Designing a minibinder against a phasin domain-containing protein

The target is a phasin domain-containing protein from Gammaproteobacteria incertae sedis, and the sequence used may be a single domain of it. Its binding site is a helical surface of aromatic and aliphatic side chains, interspersed with polar ones.

Target sequence: MKDPKANLELFKEFGINGYESMRSLAEINLRTWEQLLEKQMNAFGLLVDTGIEQLSVSSKTSDPKELLSSQIALSKTFGESLAGSSRDAVNLATQASNEYRSWLESGISTFNSKVKAAADEVMKS

Starting binder, 63 residues: PSVEEILKEIFKKNVEIMGLIFSLDDGGNEEEKAKEIAKLFIEVVGLFFELFKEIIKEKEENN

The predicted pose of the binder on its target:
């Protein structure tokens, strides 16, 4: 003797939990996108600043040896800063991966609990 | 490449980064994953620079 009202309530509960789980994933995704774009804009700003410094040096001298030396130094400084920025982006990615893993583990646990509850309910008489 | 084409490439590479971030693995390829993310990040920064140059070029041509 199955209770149709209990089956409807379990179906509603699956829908609500699915919606909340999808909303939580969307929040993780959106926050990660925002943080990634912020890191990219900061690195782009660094590139622009390096270019401005090279132009400044070029406007103050026409000595080819000094221009080459300054370009080498600025390229090295930019490369080191960009490597640091990409390392920060990797750290961001690691944190986001951990949030996603936790979300997935929580979702699997909730799904298994709901399936067990639904199976138990169907078996009642 | 047009402004639209550069924007599409930026979006495509960011989707690849997000895919790497959210990929599940057994921990055996974390270093390779990190290297690819860093590579894609640098490529996107370069594409923002190309986007800036193309926007300026198109504005000058419209004058």
């Amino acid at each position: 003797m199955k209770d149709p009202k209990a089956n409807l309530e379990l179906f509603k509960e699956f829908g609500i939990n699915g919606y909340e789980s999808m909303r939580s994933l969307a929040e993780i995704n959106l926050r990660t996108w925002e943080q990634l774009l912020e890191k990219q804009m900061n690195a782009f700003g660094l590139l622009v600043d390096t270019g401005i410094e090279q132009l400044s040096v070029s406007s103050k001298t026409s000595d080819p040896k000094e221009l080459l030396s300054s370009q080498i130094a600025l390229s090295k400084t930019f490369g080191e800063s960009l490597a640091g920025s990409s390392r920060d982006a990797v750290n961001l990615a690691t944190q986001a991966s951990n949030e996603y893993r936790s979300w997935l583990e929580s979702g699997i646990s909730t799904f298994n609990s709901k399936v067990k509850a639904a199976a138990d309910e169907v078996m009642k008489s | 490449p047009s402004v639209e084409e550069i924007l599409k490439e930026i979006f495509k590479k960011n989707v690849e980064i997000m895919g790497l971030i959210f990929s599940l693995d057994d921990g055996g390829n974390e270093e390779e994953k990190a290297k690819e993310i860093a590579k894609l990040f640098i490529e996107v920064v370069g594409l923002f620079f190309e986007l800036f140059k193309e926007i300026i070029k198109e504005k000058e041509e419209n004058n």

Nothing here comes from an assay: the structures and all effects on binding are a model's predictions.

The binder presents two helices joined by a loop. On its first helix, Phe11, Asn14 and Met18 gather around target Trp33. On its second, Phe41 lies between the target stretches bearing Gln40 and Ser86, while Phe48, Phe49 and Phe52 meet target Phe44. This starting binder is the first lead, and each design is made from and compared with the current lead.

Design 1. A34E puts a glutamate on the binder's second helix, where Ala34 touches target Val90. Predicted affinity for the A34E variant stays about the same, and the edit is not kept. Glu34 still rests on Val90, probably through its hydrocarbon stem, so the added charge seems to bring little benefit or cost.

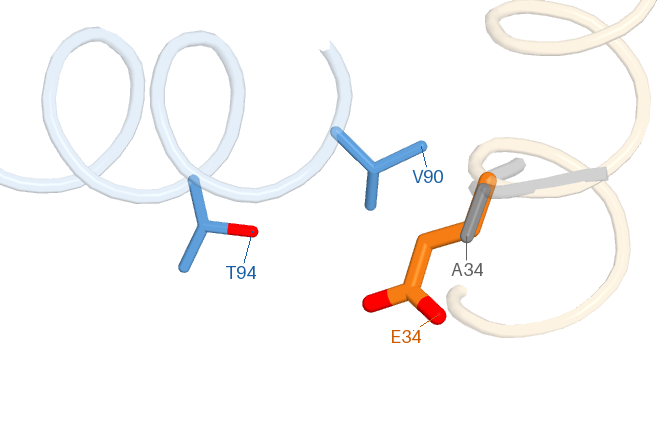
A34E beside target Val90 and Thr94, with the old side chain in gray, the new one in orange and target residues in blue. In every panel, a dashed line is a polar contact in that particular model; a bond that most other predictions lack is treated as absent in the text.

Design 2. G46F adds an aromatic ring to the second helix at Gly46, which has no stable contact with the target. The variant is expected to gain affinity and becomes the current lead. Phe46 lies against target Leu47 and Leu82, and binder Ile42 picks up target Ser86. Covering the leucines may help, but so may simply replacing glycine, whose flexibility tends to destabilize a helix.

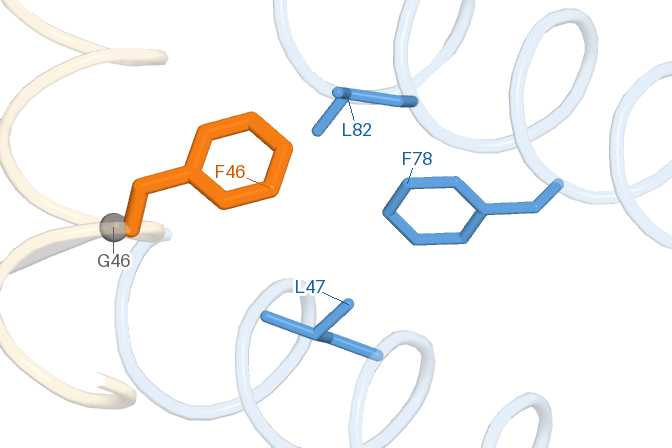
G46F with target Leu47, Phe78 and Leu82.

Design 3. A38L/F41K alters two second-helix residues: Ala38 grazes target Ser86 and Val90, while Phe41 nestles among target Lys39, Gln40, Ala43, Ser85, Ser86 and Ala89. According to the prediction, the pair makes the binder far worse at holding the target, and it is dropped. No reliable bound arrangement emerges. Burying a charge in place of the ring is a plausible cause, although crowding by the leucine could also contribute.

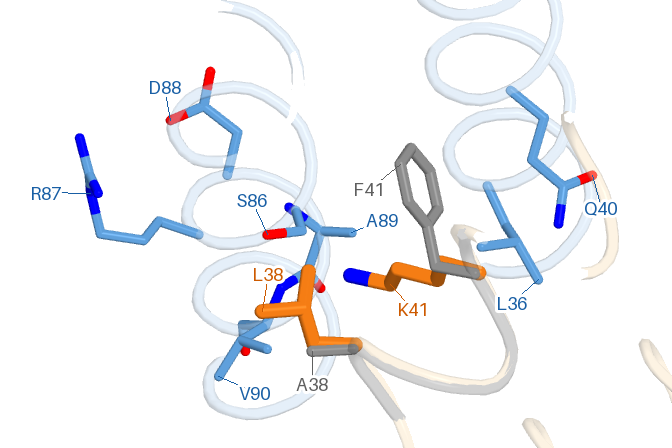
A38L/F41K laid onto the earlier design's pose, near target Leu36, Gln40, Ser86, Ala89 and Val90.

Design 4. N14Q/M18F enlarges two first-helix residues. Asn14 touches target Trp33 and hydrogen-bonds to target Gln40, and Met18 lies on target Thr32 and Trp33. Predicted affinity goes down, so the current lead stands. Both new residues keep those partners, but binder Ile21 trades target Thr32 and a backbone hydrogen bond to Ser97 for packing against Ser97 and Tyr100. Binder Phe22 loses target Ile28, and binder Asp25 gains a salt bridge to target Arg101. Extra bulk from either edit may shift the helix.

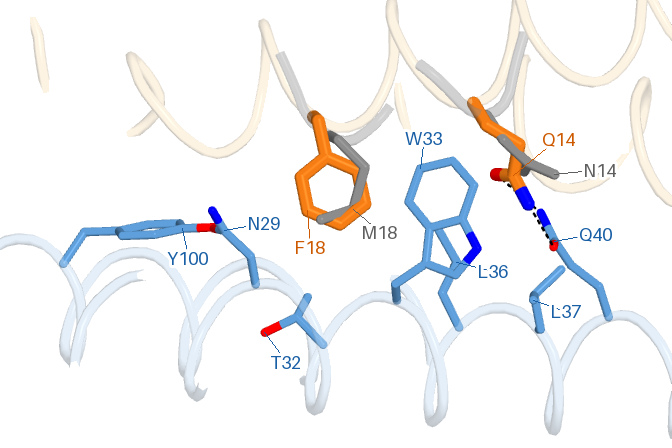
N14Q/M18F with target Thr32, Trp33, Leu36 and Gln40.

Design 5. L24I/F46I places isoleucine at loop residue Leu24, which touches target Tyr100 and Leu104, and at Phe46, which covers target Leu47 and Leu82. The variant is expected to roughly match the current lead in affinity and is not adopted. Ile24 only brushes its partners, and Ile46 makes no lasting contact. Unless the edits offset each other, this suggests that G46F helps more by removing glycine than by adding a ring.

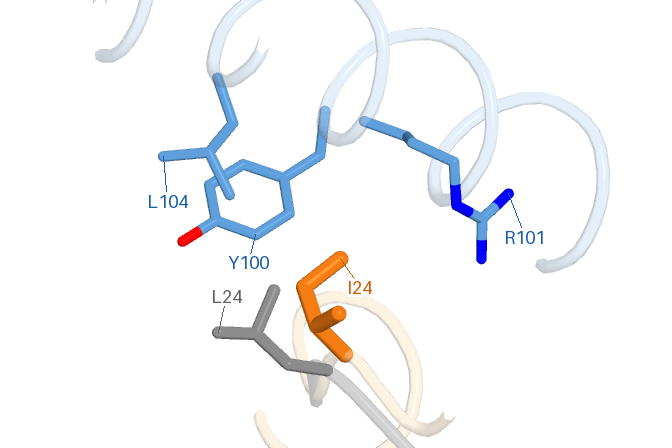
L24I with target Tyr100, Arg101 and Leu104.

Design 6. I37L moves the side-chain branch of Ile37, a second-helix residue resting on target Ala93. By the prediction, the binder is about as good at holding the target as before, so isoleucine stays. Leu37 reaches target Ala89 and Val90 as well as Ala93. Either hydrophobic shape appears adequate, and touching more residues need not mean a better fit.

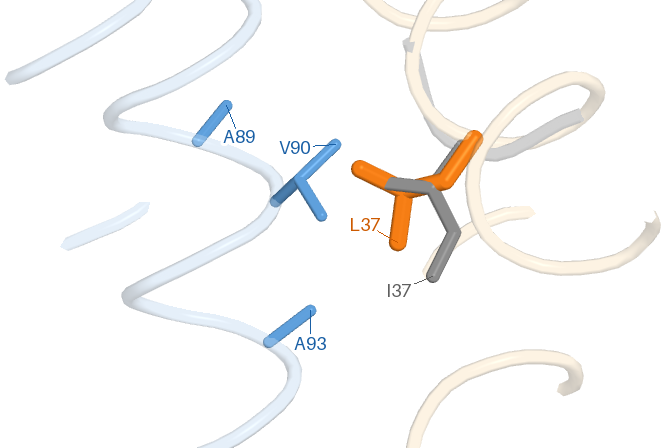
I37L with target Ala89, Val90 and Ala93.

Design 7. F46M swaps the binder's ring over target Leu47 and Leu82 for a flexible hydrophobic chain. Predicted affinity is essentially unchanged, and the current lead keeps Phe46. Met46 contacts target Phe78 instead. This tolerance of different side chains and partners fits the idea that the position mainly benefits from not being glycine.

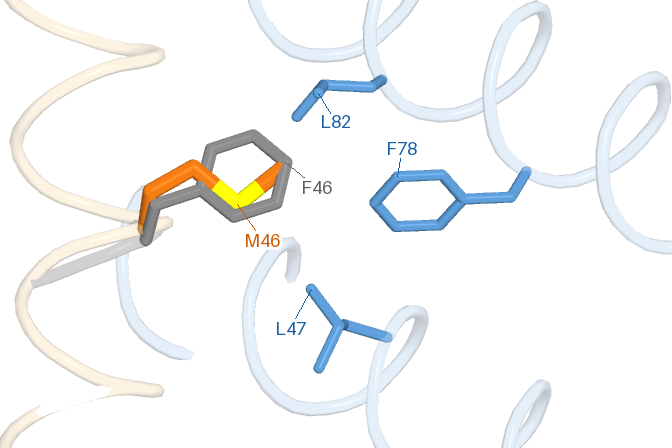
F46M with target Leu47, Phe78 and Leu82.

Design 8. F48Q puts a polar amide on the second helix, where Phe48 presses against target Met41 and Phe44. The variant is expected to lose affinity and is set aside. Gln48 retains Phe44 but not Met41, and binder Phe46 loses target Leu47. An amide is probably a poor cover for this oily patch, since it must shed water without gaining a hydrogen-bonding partner.

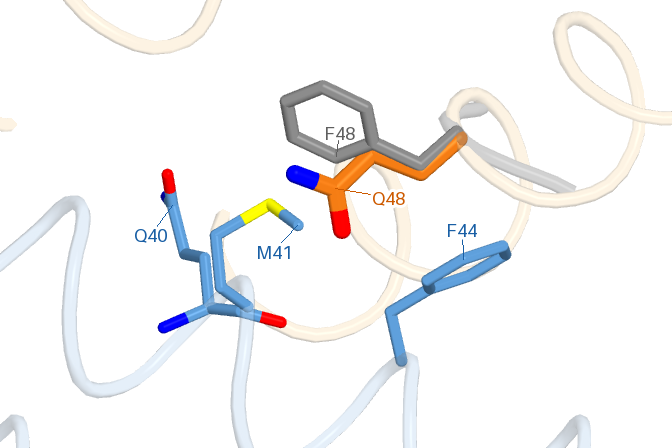
F48Q with target Gln40, Met41 and Phe44.

Design 9. I21H/F49N brings a polar residue to each binder helix. Ile21 contacts target Thr32, Ala93 and Ala96, with a backbone hydrogen bond to Ser97, while Phe49 covers target Phe44 and Leu47. According to the prediction, the binder becomes much worse at holding the target, and neither edit is kept. The variant cannot be placed with confidence. Polar groups likely suit these mostly nonpolar surfaces poorly, though the two effects cannot be separated.

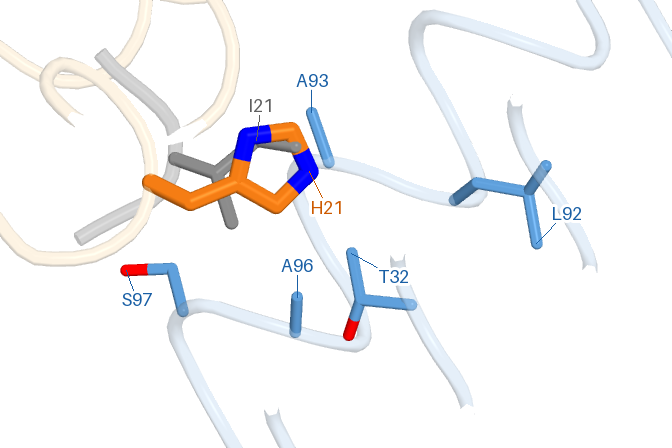
I21H with target Thr32, Ala93, Ala96 and Ser97.

Design 10. M18K introduces a positive charge where binder Met18 lies across target Thr32 and Trp33. Predicted affinity falls sharply, so methionine stays. The model finds no dependable complex from which to read new contacts. Lysine is long and flexible like methionine, which points to the cost of burying its charged tip as the likely problem.

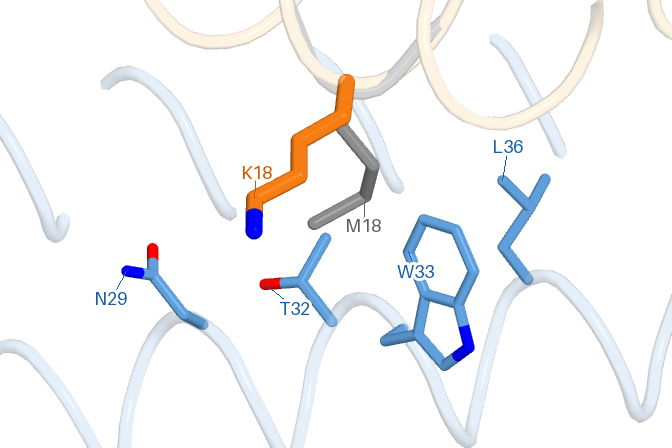
M18K with target Asn29, Thr32, Trp33 and Leu36.

Design 11. F22S removes the ring of Phe22, late in the first helix, from target Ile28, Asn29 and Tyr100. The variant is expected to keep about the affinity of the current lead and is not carried forward. Ser22 only skims Tyr100. Binder Leu24 moves from target Tyr100 to Ala93 and Ser97, and binder Asp25 pairs with target Arg101, while binder Ile21 and Ile37 lose target Thr32 and Ala93, respectively. The ring may be dispensable, or the loop's new contacts may compensate.

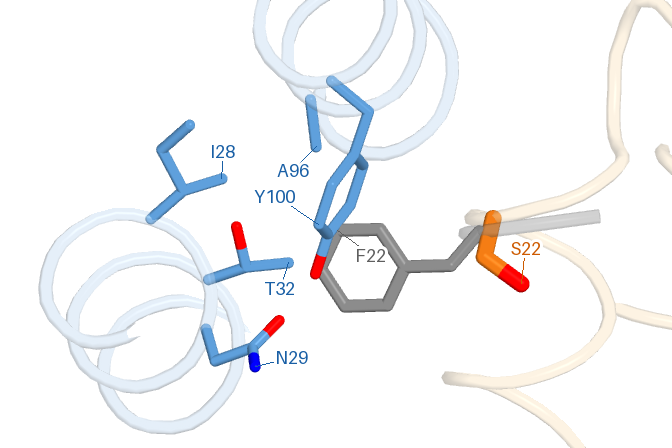
F22S with target Ile28, Asn29 and Tyr100.

Design 12. N14H sets an imidazole ring where binder Asn14 touches target Trp33 and hydrogen-bonds to target Gln40. In the prediction, the binder is far worse at holding the target, and the edit is discarded. There is no trustworthy pose to inspect. Histidine can form hydrogen bonds too, so size and geometry probably matter here, a reading compatible with the predicted loss when the longer glutamine accompanies M18F.

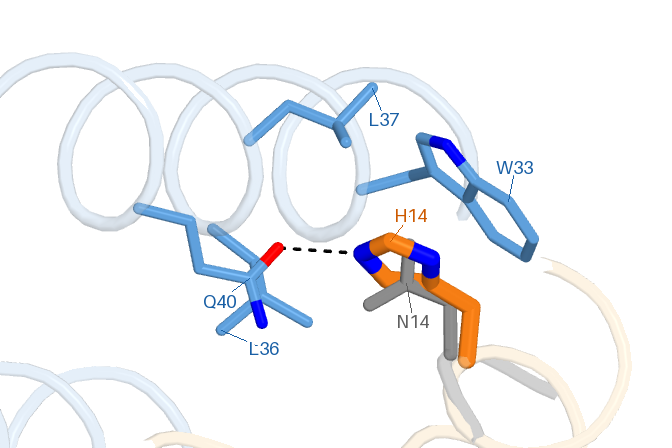
N14H with target Trp33, Leu36, Leu37 and Gln40.

Design 13. A34K/F49V lengthens binder Ala34, next to target Val90, and shrinks binder Phe49, on target Phe44 and Leu47. Predicted affinity goes up, and both edits enter the current lead. Lys34 and Val49 keep the same partners. Elsewhere, binder Ile21 gains target Tyr100 but loses Thr32 and the hydrogen bond to Ser97, and binder Phe22 leaves target Ile28. In the binder's loop, Leu24 meets target Ser97 and Asp25 forms a salt bridge with target Arg101. The binder may be settling more comfortably, but neither edit can be credited alone.

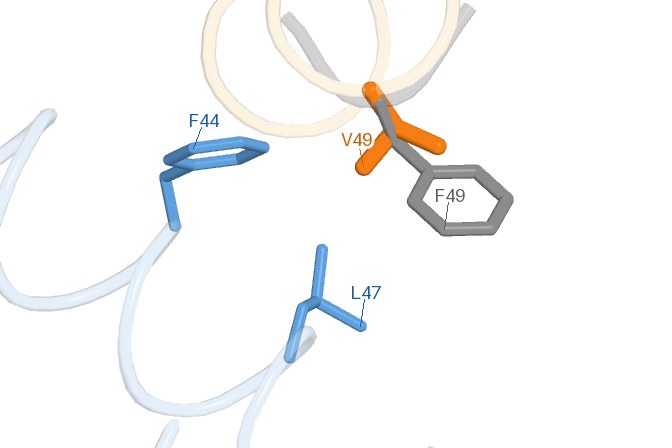
F49V with target Phe44 and Leu47.

Design 14. D25G removes the loop side chain that lies against target Arg101 and forms that salt bridge. The variant is expected to bind about as well as the current lead, which retains Asp25. Gly25 makes a backbone hydrogen bond to target Ser97, and binder Leu24 gains target Ala93. These contacts may offset the loss, or the bridge may be worth little, as is common where water competes for the charges.

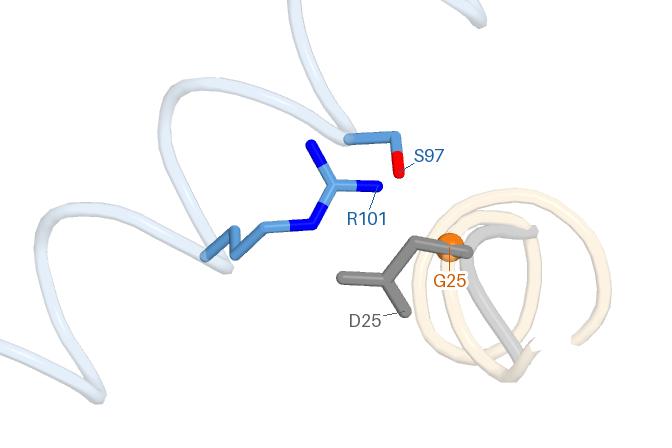
D25G with target Ser97 and Arg101.

Design 15. F52L/E60L edits the later part of the second helix, where Phe52 touches target Phe44 and Glu60 has no persistent target contact. According to the prediction, the pair makes the binder better at holding the target, and the variant becomes the current lead. Leu52 stays on Phe44, which binder Val45 now reaches too, while Leu60 finds no steady partner. A smaller residue 52 may allow closer packing, but Leu60 could also act indirectly through the helix.

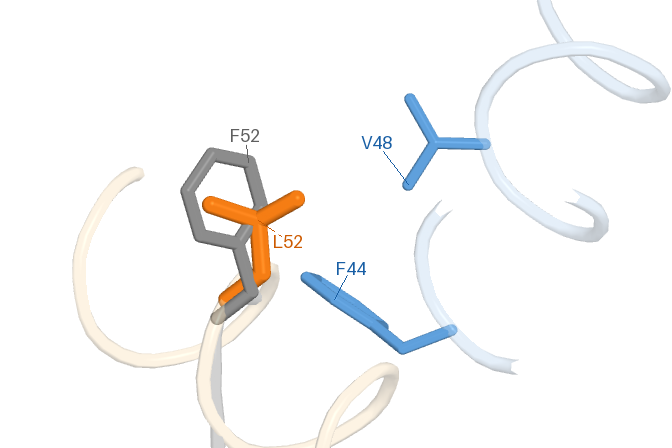
F52L with target Phe44 and Val48.

Design 16. V49A trims binder Val49, which sits against target Phe44 and Leu47. Predicted affinity rises, and the edit joins the current lead. Ala49 makes only glancing contact with those residues. Binder Val45 gains target Leu82, while binder Met18 and Phe46 lose contacts with target Asn29 and Phe78, respectively. The contacts alone do not explain the gain. Alanine favors a helix more than valine does, and its small size may let neighboring residues seat better.

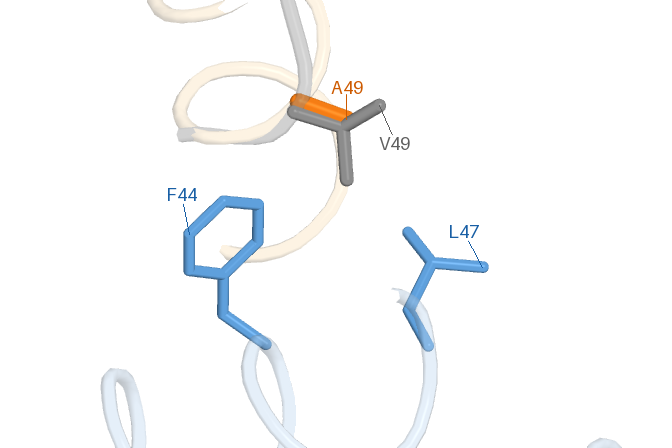
V49A with target Phe44 and Leu47.

Design 17. I21L/L52F reshapes binder Ile21, which touches target Ala93, Ala96 and Tyr100, and restores the ring at binder Leu52, beside target Phe44. The variant is expected to lose a great deal of affinity and is not kept. Leu21 holds the alanines but misses Tyr100, and Phe52 still meets Phe44. Binder Ile37 and Val45 lose target Ala93 and Leu82, respectively. Altered branching, renewed bulk or both may disturb the fit along the interface.

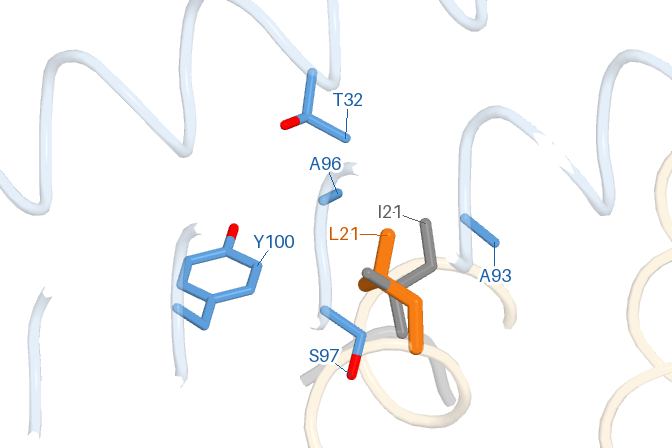
I21L with target Ala93, Ala96, Ser97 and Tyr100.

The best binder overall is design 16, which carries A34K/G46F/F49A/F52L/E60L relative to the start. It is predicted to bind far better than the starting binder, and its interface is modelled with confidence.

Final sequence: PSVEEILKEIFKKNVEIMGLIFSLDDGGNEEEKKKEIAKLFIEVVFLFAELLKEIIKEKLENN

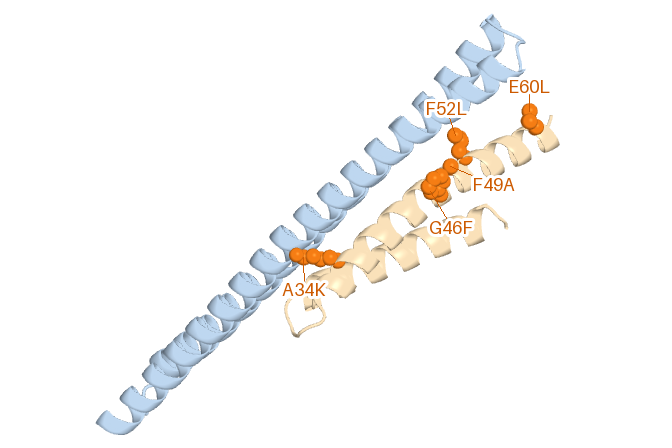
The whole final complex, with the target in pale blue, the binder in pale orange and side chains that differ from the start as orange spheres.

On the binder's first helix, the predictions favor a compact amide, Asn14, beside target Trp33 and Gln40, and an uncharged, flexible Met18 over target Thr32 and Trp33. On the second, they favor hydrophobic Phe48 against target Met41 and Phe44. Single edits support each of these choices. Binder Ile21 and Phe41 also look worth preserving as nonpolar anchors, although that evidence comes from paired edits.

Around this core, the predictions favor fit over bulk: a hydrophobic residue in place of glycine at binder position 46, a small alanine at 49 and, less certainly, leucine at 52. Binder Lys34 and Leu60 belong to favorable pairs, but their own contributions are unknown. Binder positions 22, 24, 25, 34 and 37 tolerate the edits tried, and the salt bridge to target Arg101 appears optional. The changes to avoid, on these predictions, are charged or polar replacements for the nonpolar anchors and larger side chains at binder position 14, next to target Trp33.